Q: A tyrosine on a helix sits in the middle of this site, between an arginine and a glutamine. The target is a bacterial AlpA family phage regulatory protein, and the binder is a 78-residue minibinder.

Target: MSELRLYRLADIIGDKKQGIKPIIPVGRSSWYRGVQDGRYPKPVMLTKATPAWRSDEIDALIEKVSQESAAQR

Starting binder: SMRFYEYIKEGNDLIAKYPNDPTLQAKGKEFKANAAESRAVFEKAVKGGEDTDDIVAFVDYLYNIIKDRAAKAEAANQ

How do they meet?

A: The binder's third helix lies against the target's Arg28, Tyr32 and Gln36, while its second helix meets the target's Thr47, Lys48 and Ala49. Every structure and binding outcome here is computed, and none is measured.

Q: The binder's Glu37, in helix 2, hydrogen-bonds to the target's Thr47 and rests against Lys48 and Ala49. Is Glu37Gly predicted to bind more strongly?

A: No, it is predicted to bind more weakly. Glycine only grazes Lys48 and Ala49, and a new contact from the binder's Val41 to Ala49 apparently cannot replace the hydrogen bond. The starting sequence remains the working design.

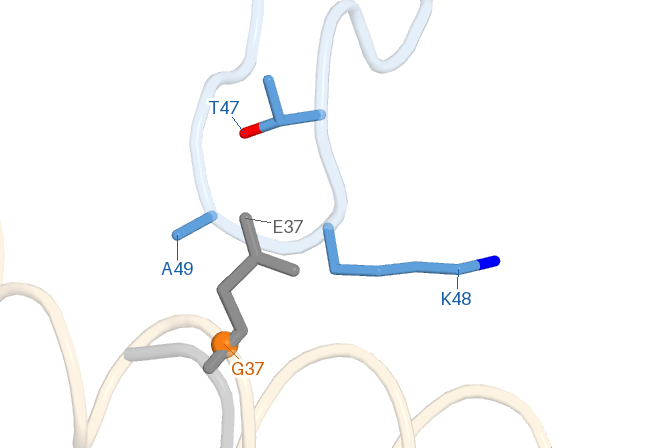
Glu37Gly beside the target's Thr47, Lys48 and Ala49, with the old side chain gray, the new one orange and target residues blue. Dashes in these pictures mark polar contacts in a single prediction; the text counts only contacts that most of the models share.

Q: The next trial pairs Glu37Arg with Asp53Met, in helix 3, where the aspartate forms a salt bridge with the target's Arg28. Is affinity likely to rise or fall?

A: It is predicted to fall sharply. Both new side chains still touch their partners, but the hydrogen bond and salt bridge are gone. Arginine also brings positive charge near the target's Lys48. Either edit could be responsible.

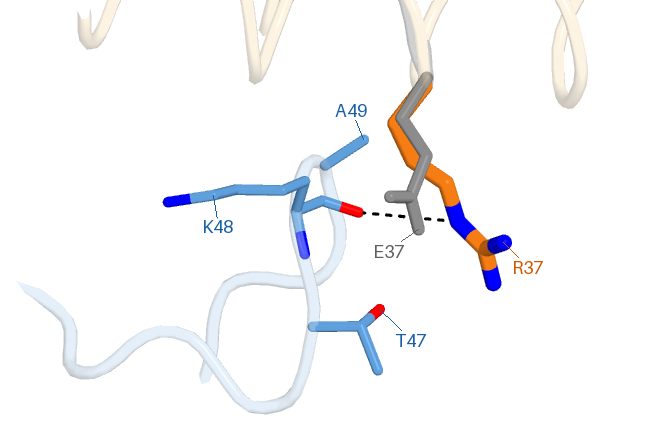
Glu37Arg with the target's Thr47, Lys48 and Ala49.

Q: In helix 3, Asp60 has no steady contact and Asp68 hydrogen-bonds to the target's Gln36. Do Asp60Glu and Asp68Thr together make a stronger binder?

A: Yes, stronger in the prediction, and this becomes the working design. Thr68 keeps the hydrogen bond, and the longer Glu60 just reaches the target's Ser29. The contacts change too little to show which edit helps.

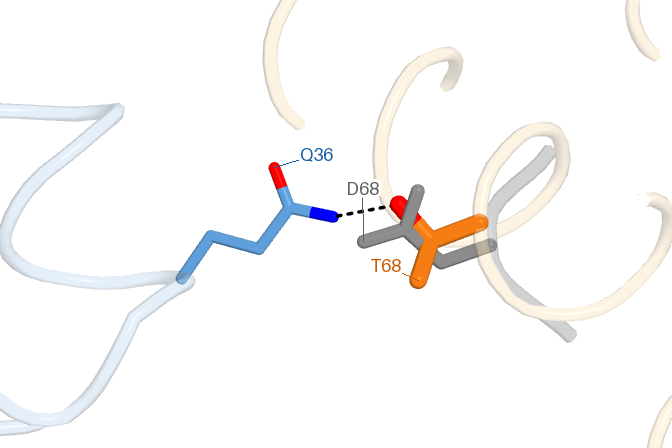
Asp68Thr with the target's Gln36.

Q: Glu60 brushes Ser29, and the binder's Tyr61 lies against the target's Tyr32, Val35 and Gln36. Do Glu60Lys and Tyr61Trp reduce affinity?

A: Yes, predicted affinity drops greatly, and no reliable bound arrangement emerges. Lysine reverses a charge near an arginine-bearing target helix, and tryptophan may be too bulky, but the two effects cannot be separated.

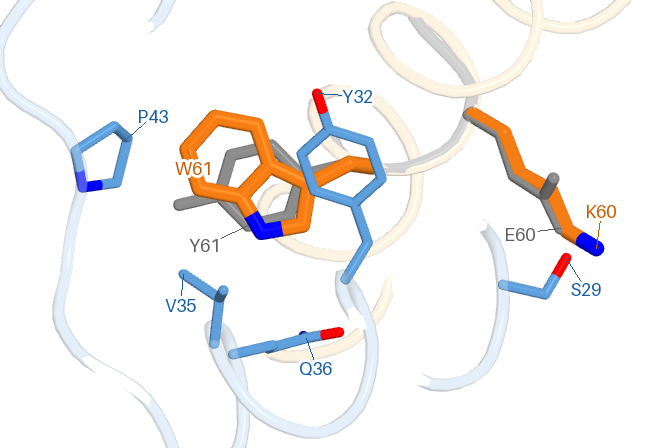
Tyr61Trp and Glu60Lys laid onto the earlier design's pose, with the target's Ser29, Tyr32, Val35 and Gln36.

Q: Asn34, in binder helix 2, rests on the target's Lys48. Is Asn34Trp, combined with Tyr61Val at the Tyr32 contact, expected to bind more strongly?

A: No, it is expected to bind far more weakly, and its placement is uncertain. Valine probably covers much less of the target than tyrosine does, while tryptophan may crowd the loop carrying Lys48.

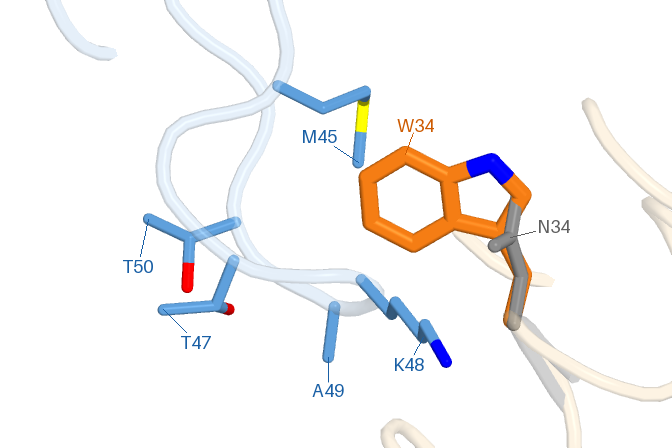
Asn34Trp laid onto the earlier design's pose, with the target's Met45, Thr47, Lys48 and Ala49.

Q: In helix 3, Asp54 forms another salt bridge with Arg28, and Phe58 nestles among the target's Tyr32, Met45, Ala49 and Pro51. Would Asp54Trp with Phe58Met gain or lose affinity?

A: The predicted loss is large, with no dependable model of the complex. The pair removes a charge partner for Arg28 and swaps a rigid ring for a flexible chain in a largely nonpolar patch. Both could plausibly hurt.

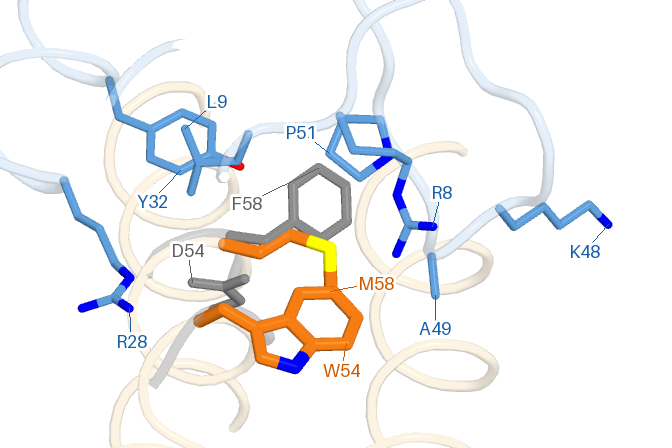
Phe58Met and Asp54Trp laid onto the earlier design's pose, with the target's Leu9, Arg28, Tyr32, Ala49 and Pro51.

Q: Asp54Glu lengthens that Arg28 partner, and Asn64Ser shortens a helix 3 residue that makes a backbone hydrogen bond with Gln36. Does this pair outdo the working design?

A: No, it is modelled as weaker. Glu54 lies against the target's Leu9 without the salt bridge, and Ser64 hardly reaches Gln36. This suggests that reach matters as well as charge, though neither edit appears alone.

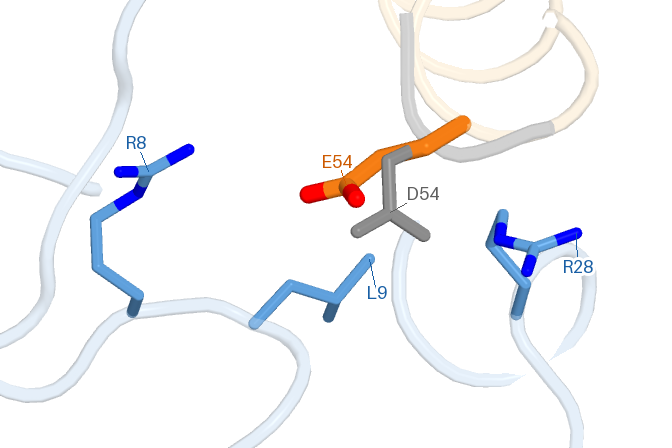
Asp54Glu with the target's Arg8, Leu9 and Arg28.

Q: Back at the Thr47 hydrogen bond, does Glu37Val reduce affinity?

A: Yes, severely according to the prediction, which cannot place the binder with confidence. Valine's side chain cannot hydrogen-bond, and its branching is less favorable in a helix. Together with the glycine result, this suggests the position needs glutamate's long polar reach.

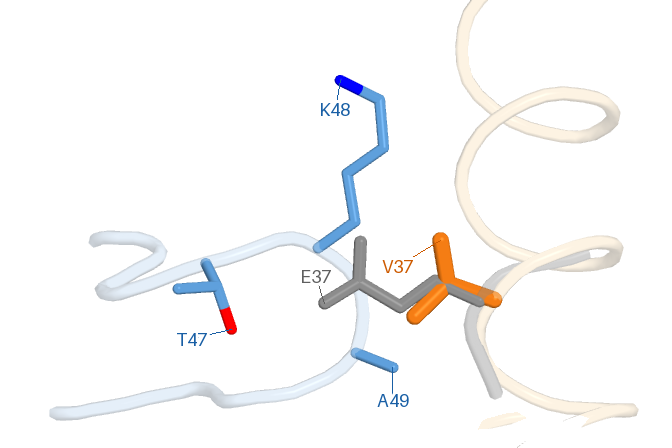
Glu37Val with the target's Thr47, Lys48 and Ala49.

Q: Asn34 touches the target's Lys48. Is Asn34Lys predicted to bind more strongly?

A: Yes, it is predicted to be stronger, and it joins the working design. Lys34 still rests on Lys48, and the binder's Asp53 now presses against Arg28 in addition to its salt bridge. A gain from neighboring lysines is not obvious from these contacts. Lysine's greater liking for helices may contribute.

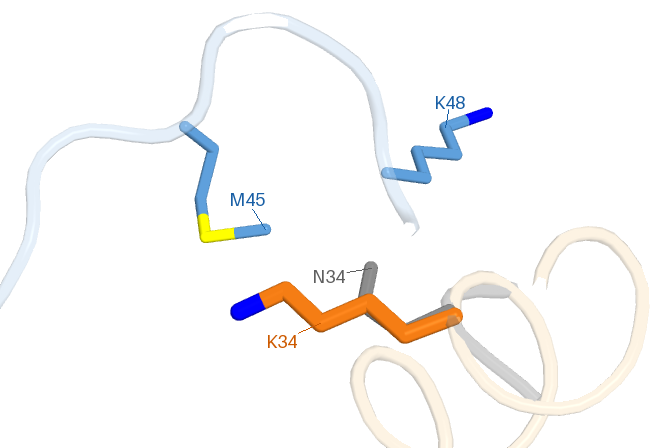
Asn34Lys with the target's Met45 and Lys48.

Q: Glu60 makes only glancing contact with Ser29. Is Glu60Met likely to gain or lose affinity?

A: It is predicted to lose a great deal, even though methionine sits more fully against Ser29. A nonpolar chain may suit this polar spot poorly, and the lost negative charge may have complemented the target's nearby arginines.

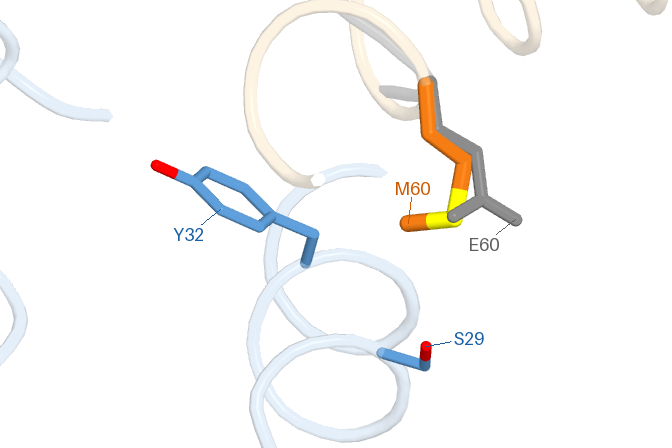
Glu60Met with the target's Ser29 and Tyr32.

Q: Asp53 pairs with Arg28, and Glu60 skims Ser29. Do Asp53Leu and Glu60Tyr give a stronger binder than the working design?

A: No, a much weaker one is predicted, and the binder shifts position. Leu53 now meets the target's Ile24, Tyr40, Leu61 and Val65, while Tyr60 meets its Ile62 and Glu63. Helix 2 loses its hold on Thr47 and Lys48. Trading two acids for hydrophobic residues may favor a different surface.

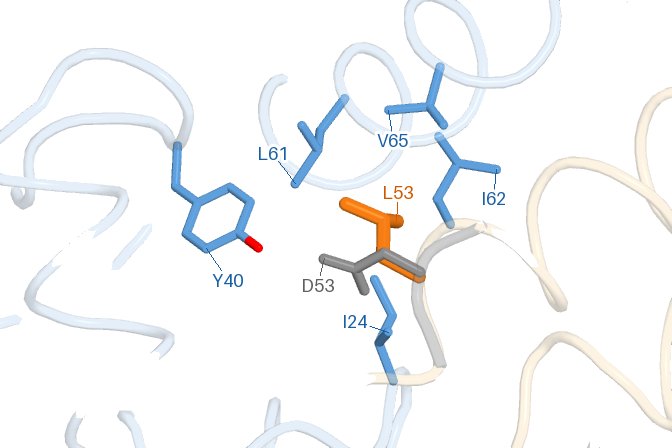
Asp53Leu, with the old binder laid onto the new pose, near the target's Ile24, Tyr40, Leu61, Ile62 and Val65.

Q: The binder's Phe58 and Tyr61 both lean on Tyr32, with Phe58 also reaching Met45 and Pro51. Do Phe58Val and Tyr61Met reduce affinity?

A: Yes, the computed drop is large, and there is no trustworthy pose. Both replacements are nonpolar, so the shape and area of the rings probably matter, although their separate shares are unknown.

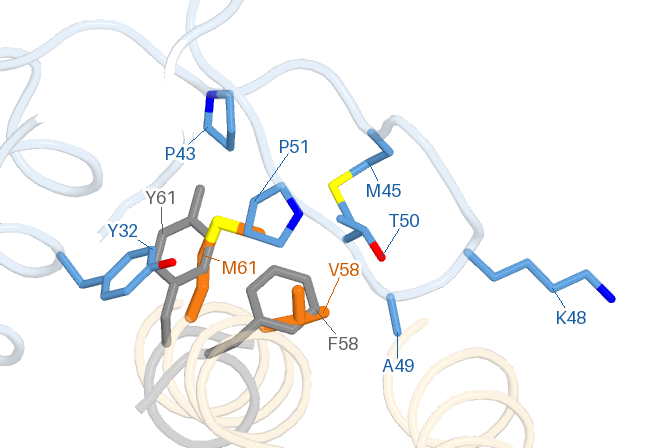
Phe58Val and Tyr61Met with the target's Tyr32, Pro43, Met45, Ala49 and Pro51.

Q: Tyr5, in binder helix 1, has no steady target contact, and Thr68 hydrogen-bonds to Gln36. Is Tyr5Glu with Thr68Asp predicted to bind more strongly?

A: No, far more weakly in the model. Glu5 stays off the target and Asp68 scarcely touches Gln36. The binder's Val41 gains contact with Ala49, but Ala33 and Lys34 leave Lys48, and Glu37 loses its bond to Thr47. Since Asp68 bonds to Gln36 in the starting design, Tyr5Glu may be disturbing the binder's own fold, though that is unproven.

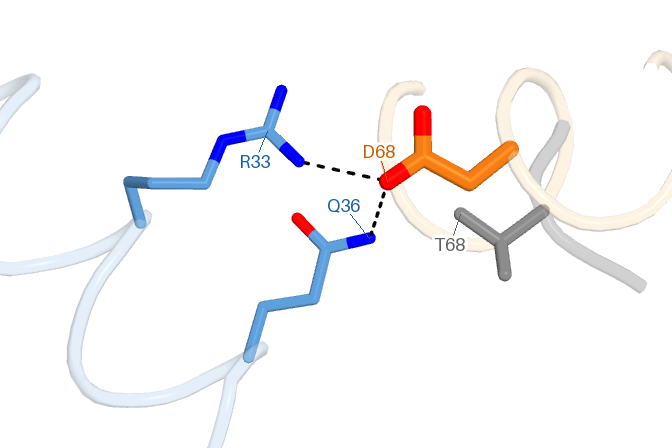
Thr68Asp with the target's Arg33 and Gln36.

Q: Asn64 has that backbone hydrogen bond with Gln36. Would Asn64Gln gain or lose affinity?

A: It is expected to lose affinity. The bond survives, and the binder's Glu37 even adds one to the backbone of Lys48, so the contacts do not explain the decline.

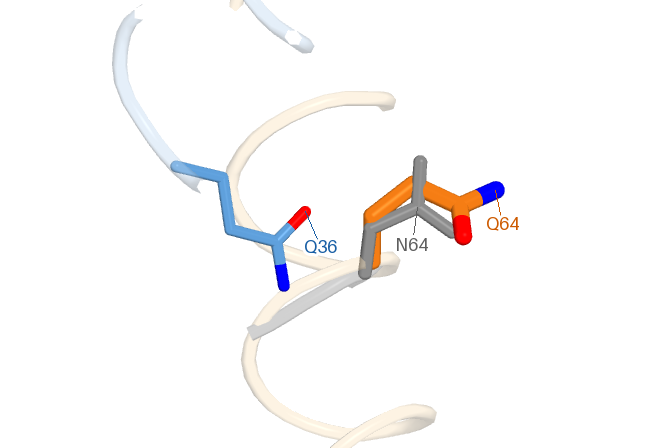
Asn64Gln with the target's Gln36.

Q: Neither Glu6 in binder helix 1 nor Glu30 in helix 2 steadily touches the target. Do Glu6Gln and Glu30Asp make a stronger binder?

A: Yes, stronger by prediction, and both enter the working design. Neither new residue makes a steady contact either. Any benefit is presumably indirect, perhaps through the binder's charge or fold, and cannot be assigned to one edit.

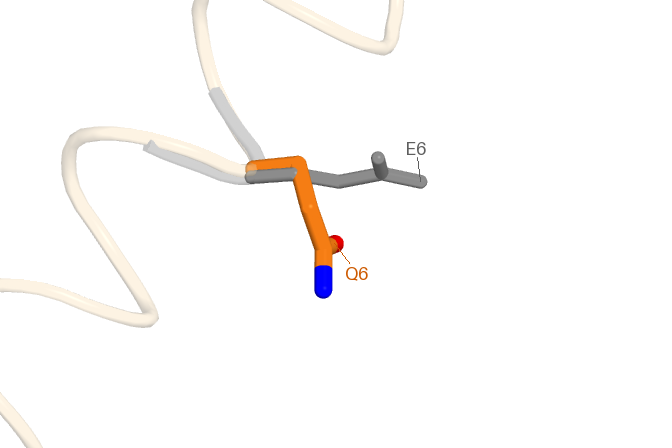
Glu6Gln, with no target residue close enough to be drawn.

Q: In helix 3, Ile55 grazes the target's Ala49, and Tyr61 covers Tyr32, Val35 and Gln36. Do Ile55Trp and Tyr61Phe reduce affinity?

A: Yes, predicted affinity falls steeply. Yet Trp55 settles against Ala49, Phe61 keeps all of tyrosine's partners, and Lys34 gains contact with the target's Met45. The contacts leave this unexplained, though tryptophan's bulk or the missing hydroxyl could be at fault.

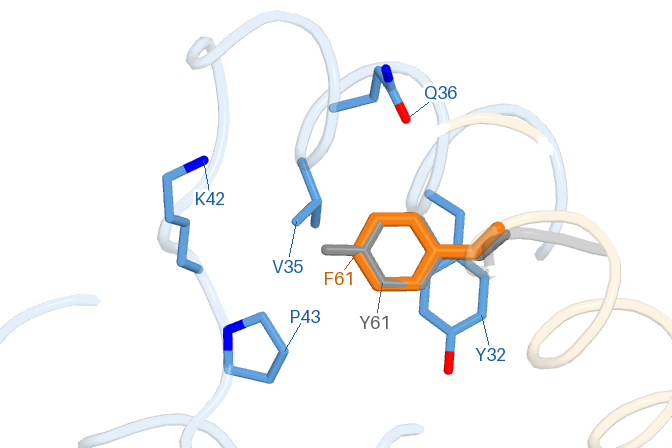
Tyr61Phe with the target's Tyr32, Val35, Gln36, Lys42 and Pro43.

Q: Which design is best overall?

A: The one carrying Glu6Gln, Glu30Asp, Asn34Lys, Asp60Glu and Asp68Thr. It is predicted to bind far better than the start, with a confidently modelled interface.

Final binder: SMRFYQYIKEGNDLIAKYPNDPTLQAKGKDFKAKAAESRAVFEKAVKGGEDTDDIVAFVEYLYNIIKTRAAKAEAANQ

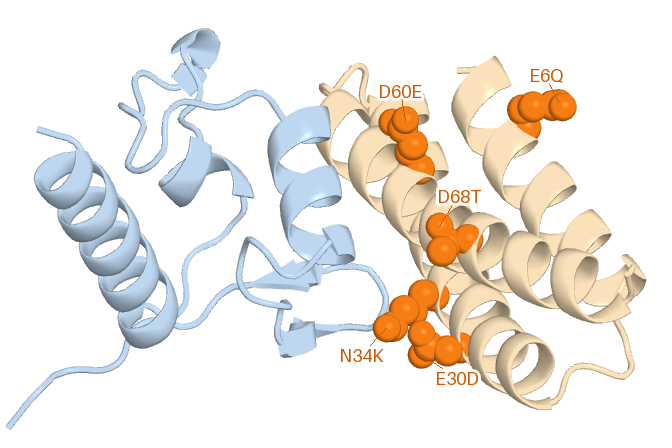
The whole final complex, with the target pale blue, the binder pale orange and side chains that differ from the start as orange spheres.

Q: What does this target want from a binder?

A: The predictions favor an aromatic center with polar edges. The binder's Phe58 and Tyr61, helped by Ala57, cover the target's Tyr32 and its neighbors. Short acids, Asp53 and Asp54, pair with the target's Arg28, and Asp51 pairs with its Lys17. Every variant that replaces either ring, Asp53 or Asp54 fares worse, although each carries a second edit.

Single edits give firmer evidence, favoring glutamate at binder position 37 for the bond to Thr47, lysine over asparagine at 34, glutamate over methionine at 60, and asparagine over glutamine at 64. The small, polar Thr68 joins Asn64 in holding the target's Gln36.

The predictions argue against swapping the interface acids for nonpolar or positive residues, resizing the central rings, or assuming that an added contact means tighter binding.